Interviewer: A methionine near the end of the target, A-type ATP synthase subunit E from Methanococcus maripaludis, meets both helices of this 76-residue minibinder.

The target is: MGAEKITSKIVEDANKNAEKILAEALNEKEAILTEAKEEASKKEQAIAKKGEKDAEMTKNRILAEARLSAKKKLLEEREKTIQLTLEKLEEDLVKLPQKEDYKDILLKLIISGVYSVGGGELELLLNKKDFELIDDSTLWALEKEMEDRLKKVTVLKKGEAKSIIGGCIIKTADQTKVSDNSLEATFERNLDSVRAKIAEMLF

The starting binder is: DNIDEADFFIILAKLLLEMQKEDVEATKKELEEAKDDGDDDDVEVIEALLEEQEAAVERSEKVLEEMIEELKEAMQ

Co-folded model of the target and the binder:
Amino acid sequence: MGAEKITSKIVEDANKNAEKILAEALNEKEAILTEAKEEASKKEQAIAKKGEKDAEMTKNRILAEARLSAKKKLLEEREKTIQLTLEKLEEDLVKLPQKEDYKDILLKLIISGVYSVGGGELELLLNKKDFELIDDSTLWALEKEMEDRLKKVTVLKKGEAKSIIGGCIIKTADQTKVSDNSLEATFERNLDSVRAKIAEMLF
Amino acid sequence: DNIDEADFFIILAKLLLEMQKEDVEATKKELEEAKDDGDDDDVEVIEALLEEQEAAVERSEKVLEEMIEELKEAMQ
Repeated sequence: MGAEKITSKIVEDANKNAEKILAEALNEKEAILTEAKEEASKKEQAIAKKGEKDAEMTKNRILAEARLSAKKKLLEEREKTIQLTLEKLEEDLVKLPQKEDYKDILLKLIISGVYSVGGGELELLLNKKDFELIDDSTLWALEKEMEDRLKKVTVLKKGEAKSIIGGCIIKTADQTKVSDNSLEATFERNLDSVRAKIAEMLF
Repeated sequence: DNIDEADFFIILAKLLLEMQKEDVEATKKELEEAKDDGDDDDVEVIEALLEEQEAAVERSEKVLEEMIEELKEAMQ
């Protein structure tokens, strides 16, 4: 009875220690697996967040490129419209001599041309039709006005008819000074100002 | 200088305004045709164009008025 009881106790204590070792190993196993699952979940969330951020950056870049492209196209269409309008105005220069205001404009261009060359003995060049607009009494009045302004005797002698849309060309008698106030030259000389005015009026 | 040519610019601006008004009238005719055809999408697009063209005419009339007033002041 005594020897069997002691032996049973030794076996019972050994089994309890084995159970404790197994329980500790199972707890450690569960801790390792739980930690691995948490690390995997955090990595998955980090990858998803990075993907969302990268997608948003790509979207913003694409939208910025589209906005820039649309603005460039608008500016290109405006430039085309300005150019077409300029070409049509140039074609319509031939209509200016037909307007009621034209005689007054022609007289102002003549006065400007005389002023530019400084008066004296001058040759006045017009197209054939415009010589009919400027009669001798009109010329005499211009000569007197310019003589008063310039303090210099001024003579406007009709020259040969020129093939111009309108306006005038003025030369000194010695041909050392020329003023080209034809409608063609006036339009071409002011081309940048005309373009600016078209843009202002259209847009 | 450019004052000598102010009348030239005024007459060019009058020609441009005339062209703009012709475009408005042509667009109004296109709008009537689109309404008669029952094309609601075309009507919306043409109405938007007409609004832009009429606004441009108003700006151009103001610019022309300013050009004429500046010339009158320079002639005094």

How do they fit together?

Designer: That methionine is Met201, and every residue numbered above 76 is likewise the target's. The binder's first helix lies along a hydrophobic surface edged with polar residues, while its second covers the target's C-terminal end. All structures and outcomes here are predictions, untested by experiment.

Interviewer: Does V63K make the binder less effective?

Designer: Val63, in the second helix, rests against Glu200 and Met201. Yes, the mutant is predicted to be less effective. Lysine forms a salt bridge with Glu200, but leaves Met201 and approaches the positive Lys197, which probably outweighs the gain.

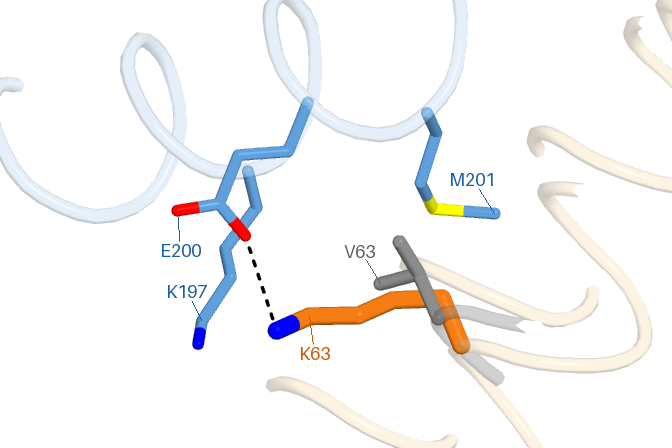
V63K beside Lys197, Glu200 and Met201, with the old side chain gray, the new one orange and target residues blue. Throughout, dashed lines are the polar contacts of just the one model drawn; the text follows the consensus of the predictions, so the two can differ.

Interviewer: Say whether L12V, L16M and S60H together raise binding.

Designer: In the first helix, Leu12 touches Phe187 and Val194, and Leu16 touches Ile198 and Met201. Ser60, in the second, hydrogen-bonds to Met201's backbone. They don't; predicted binding falls sharply. No reliable bound arrangement emerges, and the blame can't be assigned to one mutation.

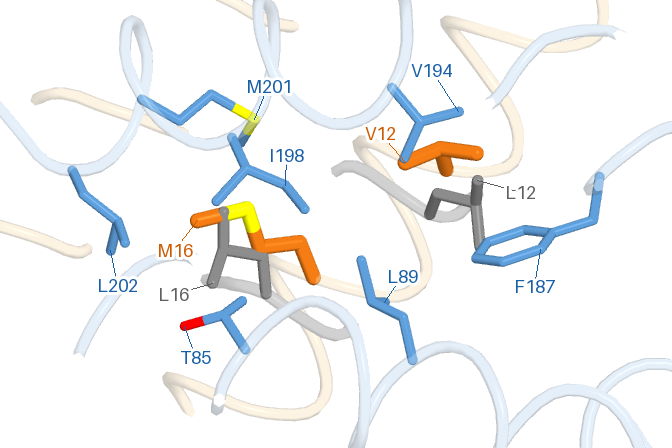
L12V and L16M near target Phe187, Val194, Ile198 and Met201.

Interviewer: Suppose D1S and L15M are introduced. What happens?

Designer: Asp1 has no lasting target contact, while Leu15 lies against Leu89, Asp92 and Leu96. Binding is predicted to improve, and this becomes the working design. Ser1 stays free and Met15 keeps the same partners. Flexible methionine may fit better, but the contacts don't explain the gain.

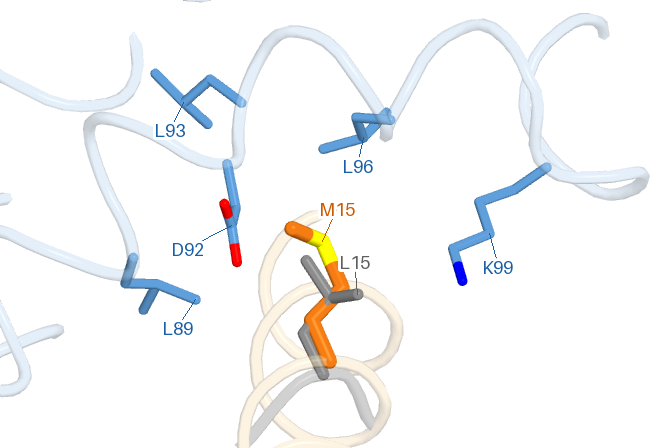
L15M among target Leu89, Asp92 and Leu96.

Interviewer: Is D4G bad news for binding?

Designer: Asp4, early in the first helix, only grazes Lys108 and Ser112. No, predicted binding rises slightly, so the mutation stays. Glycine brushes Lys108 and Leu109, and Leu12 picks up Val194. Removing the side chain may let the helix settle more comfortably.

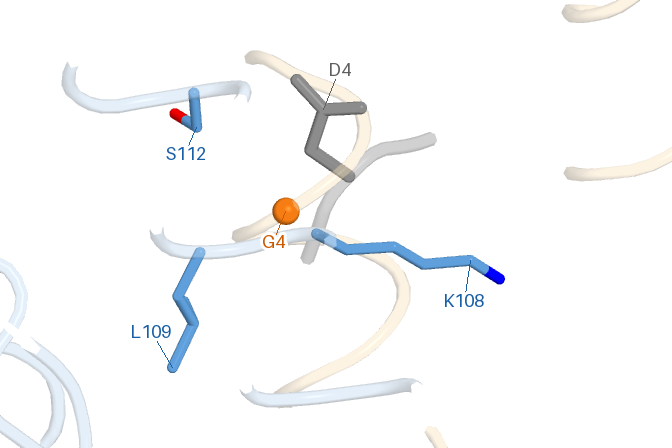
D4G beside target Lys108, Leu109 and Ser112.

Interviewer: With N2Q, D7S and F8I, should we expect improvement?

Designer: Asn2 hydrogen-bonds to Ser112, Asp7 touches Ile105 and pairs with Lys108, and Phe8 nestles against Leu183, Thr186 and Phe187. No, expect a decline. Gln2 disengages, Ser7 trades the salt bridge for a hydrogen bond, and Ile8 gains Leu109 but loses Phe187. Lost aromatic packing is one plausible cause.

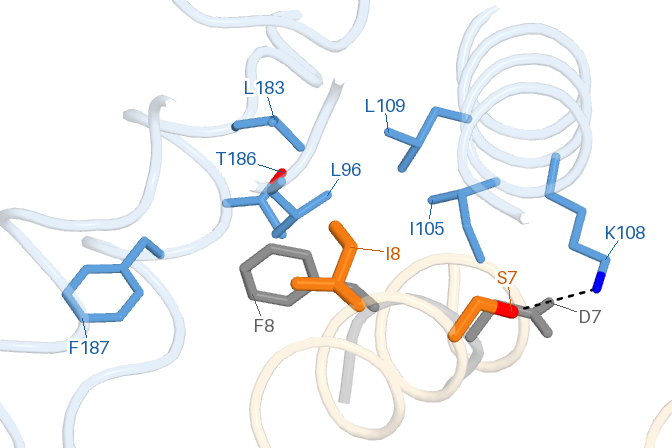
F8I and D7S near target Ile105, Lys108, Leu183 and Phe187.

Interviewer: Do E5Y and L16M make the binder less effective?

Designer: Glu5 hydrogen-bonds to Asn190, and Leu16 sits against Ile198 and Met201. Yes, predicted binding is weaker. Tyr5 reaches Leu109, Asn181, Thr186 and Arg189, while Met16 adds Thr85 and Leu202. These additions may not repay losing the Asn190 bond and Leu12's contact with Val194.

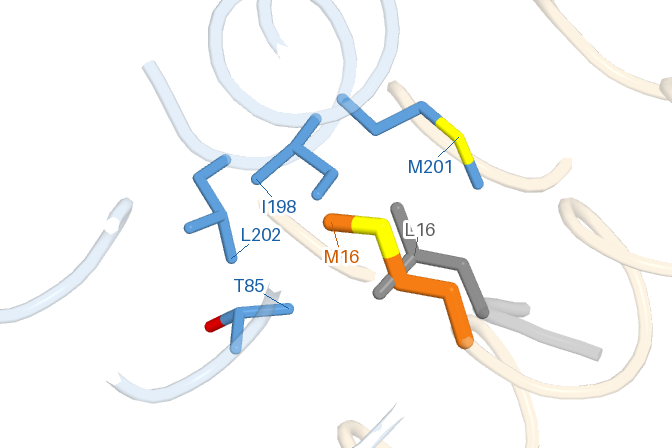
L16M among target Thr85, Ile198, Met201 and Leu202.

Interviewer: Say whether E73K raises binding.

Designer: Glu73, late in the second helix, has no stable target partner. It doesn't; predicted binding is about flat, so the working design stands. Lysine finds no partner either, which probably explains this, although Leu12 and Met15 lose some packing.

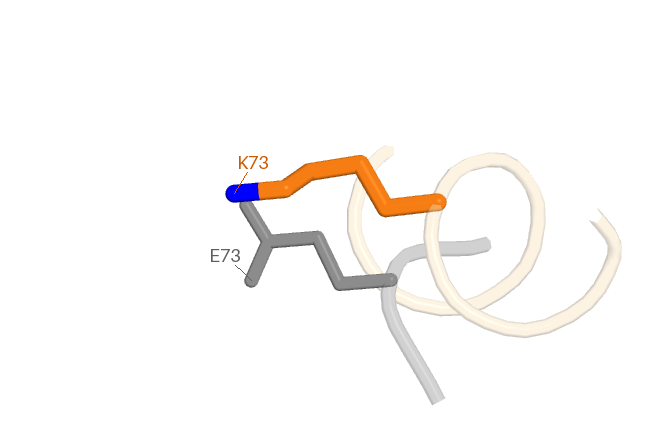
E73K, with no target residue close enough to draw.

Interviewer: Suppose we introduce A13E. What happens?

Designer: Ala13 sets its methyl group against Met201. Binding is expected to weaken greatly. The mutant has no dependable placement on the target, plausibly because a larger, charged group suits this hydrophobic spot poorly.

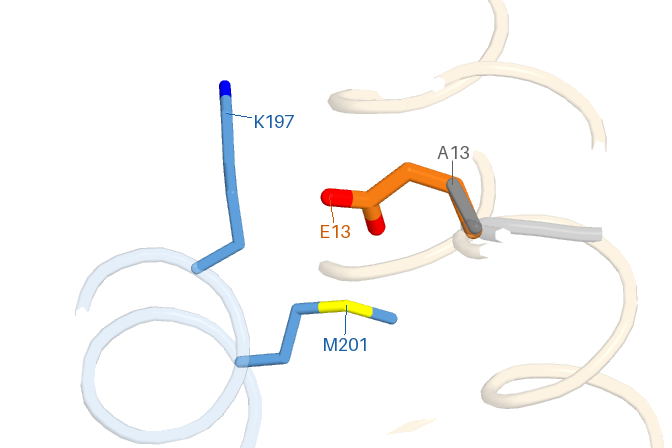
A13E beside target Lys197 and Met201.

Interviewer: Is V63W bad news?

Designer: Val63 still leans on Glu200 and Met201. Yes, predicted binding suffers. Tryptophan keeps Met201 and exchanges Glu200 for Lys197, while Glu5 loses its Asn190 bond and Asp7 its salt bridge. The bulky ring may nudge the whole binder out of position.

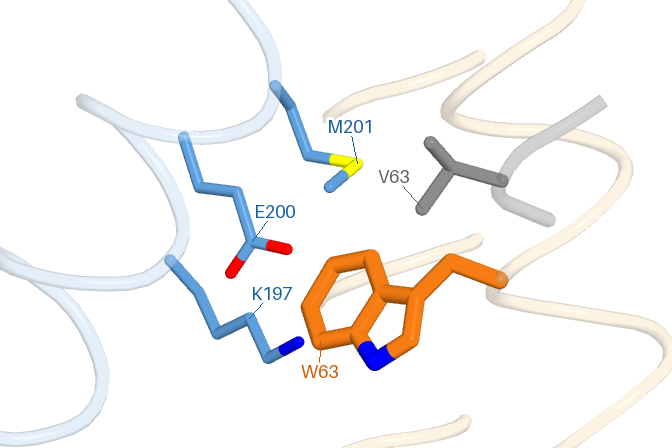
V63W beside target Lys197, Glu200 and Met201.

Interviewer: If we introduce E5N and F8H, should the binder improve?

Designer: Glu5 bonds to Asn190, and Phe8 contacts Leu183, Thr186 and Phe187. No, expect a steep decline. The bound position becomes uncertain. Histidine may be too polar to replace phenylalanine here, though shortening residue 5 could contribute.

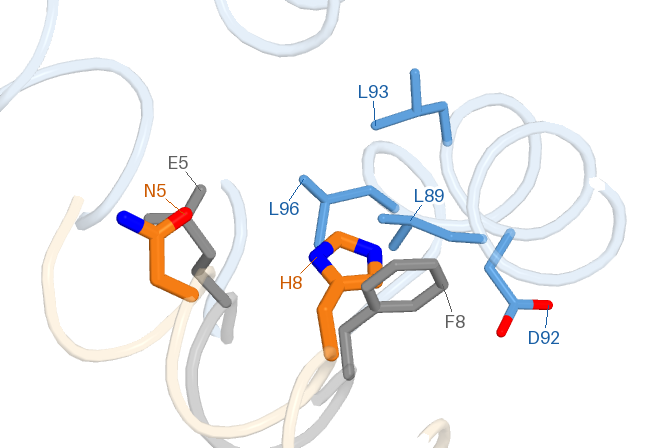
F8H and E5N, with the old binder laid onto the new pose and target Leu89, Asp92, Leu93 and Leu96 drawn.

Interviewer: Do F9K, I11L and E73K make the binder less effective?

Designer: Phe9 lies over Asn190, Ser193 and Val194, Ile11 touches Leu96, and Glu73 is free. No, it is predicted to be more effective, and all three join the working design. Lys9 hydrogen-bonds to Asn190 and Ser193, suiting that polar edge, while Leu11 spans Leu96, Lys99 and Ile105. Since E73K alone is neutral, one or both of the others probably supply the gain.

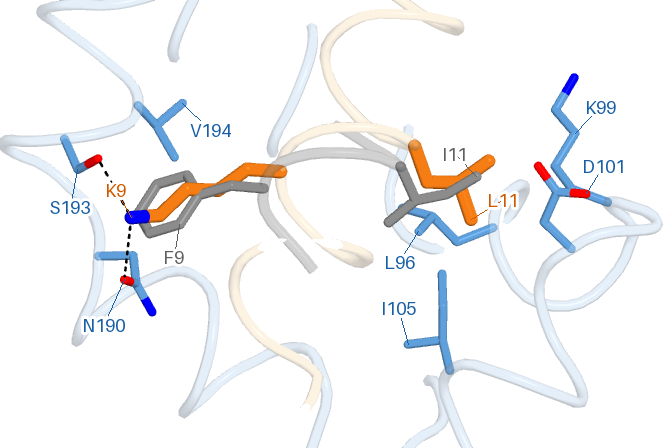
I11L and F9K near target Leu96, Ile105, Asn190 and Ser193.

Interviewer: Say whether R59F raises binding.

Designer: Arg59, in the second helix, hydrogen-bonds to Leu202's backbone and touches Phe203. It doesn't; predicted binding drops heavily. Phenylalanine meets only Glu200 and cannot donate that hydrogen bond, which probably loosens the hold on the target's tail.

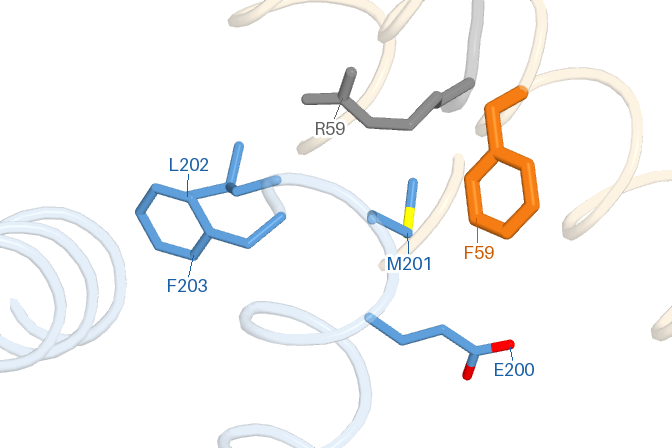
R59F near target Glu200, Leu202 and Phe203.

Interviewer: Suppose F8Y and A56W go in. What happens?

Designer: Phe8 now sits among Leu93, Leu96, Leu183, Thr186 and Phe187, while Ala56, in the second helix, skims Met201 and Leu202. Binding is expected to weaken greatly. Tyr8 bonds to Leu183's backbone but loses Leu93, and Trp56 remains marginal. Burying a hydroxyl may be costly, though tryptophan's bulk could also matter.

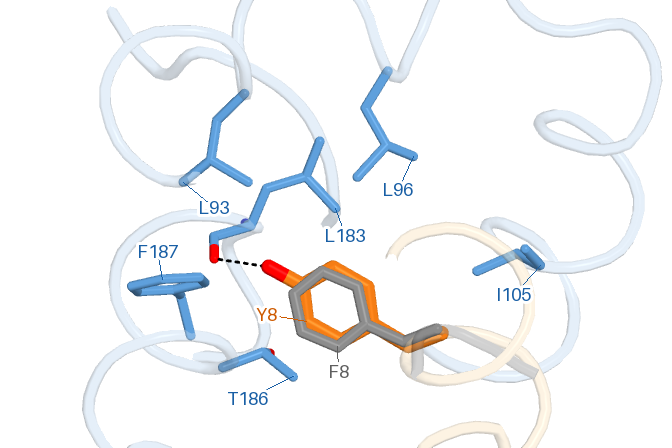
F8Y among target Leu93, Leu96, Leu183 and Phe187.

Interviewer: Are K9T and A13F bad news?

Designer: Lys9 bonds to Asn190 and Ser193, and Ala13 abuts Met201. Yes, predicted binding suffers badly. Thr9 loses contact, while Phe13 spreads across Leu89, Val194, Lys197, Ile198 and Met201, and Leu12 leaves Val194. The lost hydrogen bonds, crowding by the ring, or both may be responsible.

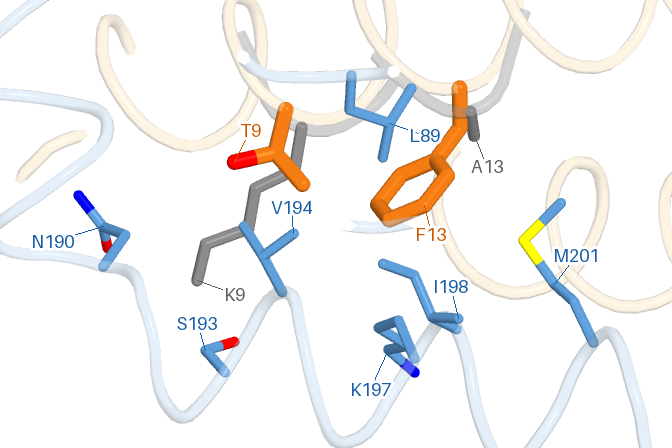
A13F and K9T near target Asn190, Ser193, Val194 and Met201.

Interviewer: With I3D, should we expect improvement?

Designer: Ile3, at the start of the first helix, touches Lys108 and Tyr115. No, expect no meaningful change, so isoleucine stays. Aspartate only brushes Lys108, while Asn2 gains a bond to Ser112. This position appears peripheral.

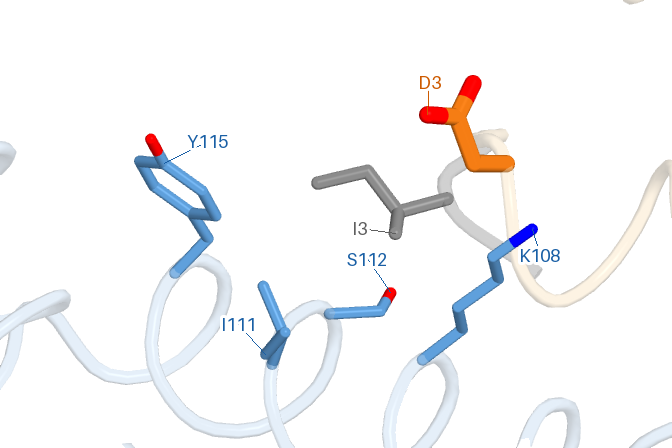
I3D near target Lys108, Ser112 and Tyr115.

Interviewer: Does D7A make the binder less effective?

Designer: Asp7 rests on Ile105 and forms a salt bridge with Lys108. No, it is predicted to be more effective, and the mutation is kept. Alanine touches both residues, and Gly4's backbone gains a bond to Ser112. Alanine favors helices and suits the nonpolar Ile105, which may outweigh the lost charge pair.

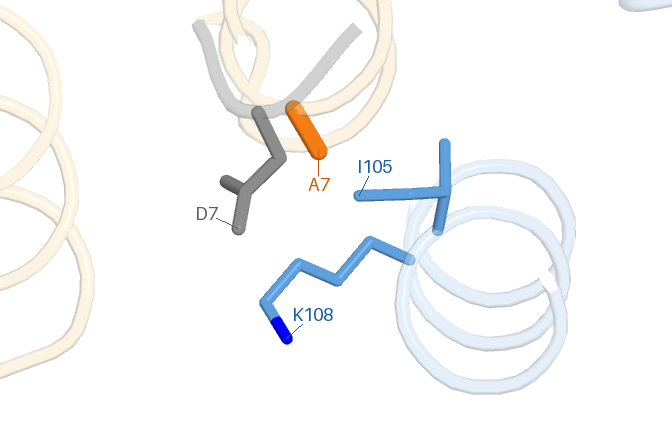
D7A beside target Ile105 and Lys108.

Interviewer: Which design is best overall?

Designer: The mutant carrying D1S, D4G, D7A, F9K, I11L, L15M and E73K. It is predicted to bind far better than the start, with a confidently modelled interface.

Its sequence is: SNIGEAAFKILLAKMLLEMQKEDVEATKKELEEAKDDGDDDDVEVIEALLEEQEAAVERSEKVLEEMIEELKKAMQ

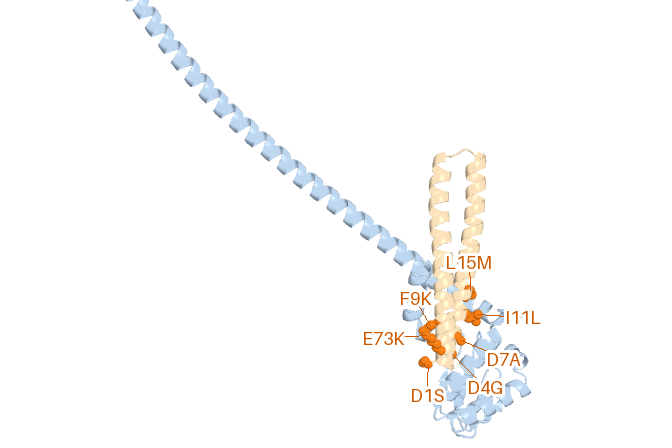
The final complex, with the target pale blue, the binder pale orange and side chains that differ from the start as orange spheres.

Interviewer: What does this target want from a binder?

Designer: The predictions favor a hydrophobic stripe along the first helix: Phe8 against Leu183 and Phe187, Leu11 and Met15 around Leu96, Leu12 on Val194, and Leu16 and a small Ala13 at Met201. At the edges, they favor Glu5 and Lys9 hydrogen-bonding around Asn190, and small residues at binder positions 4 and 7. The second helix holds the target's tail through compact Val63 and hydrogen bonds from Arg59 and Ser60 to its backbone.

They disfavor bulk or charge at binder positions 13 and 63, and phenylalanine at 59. Every mutant replacing Phe8 also fares worse, although each carries other mutations. Extra contacts or a new salt bridge don't by themselves improve predicted binding.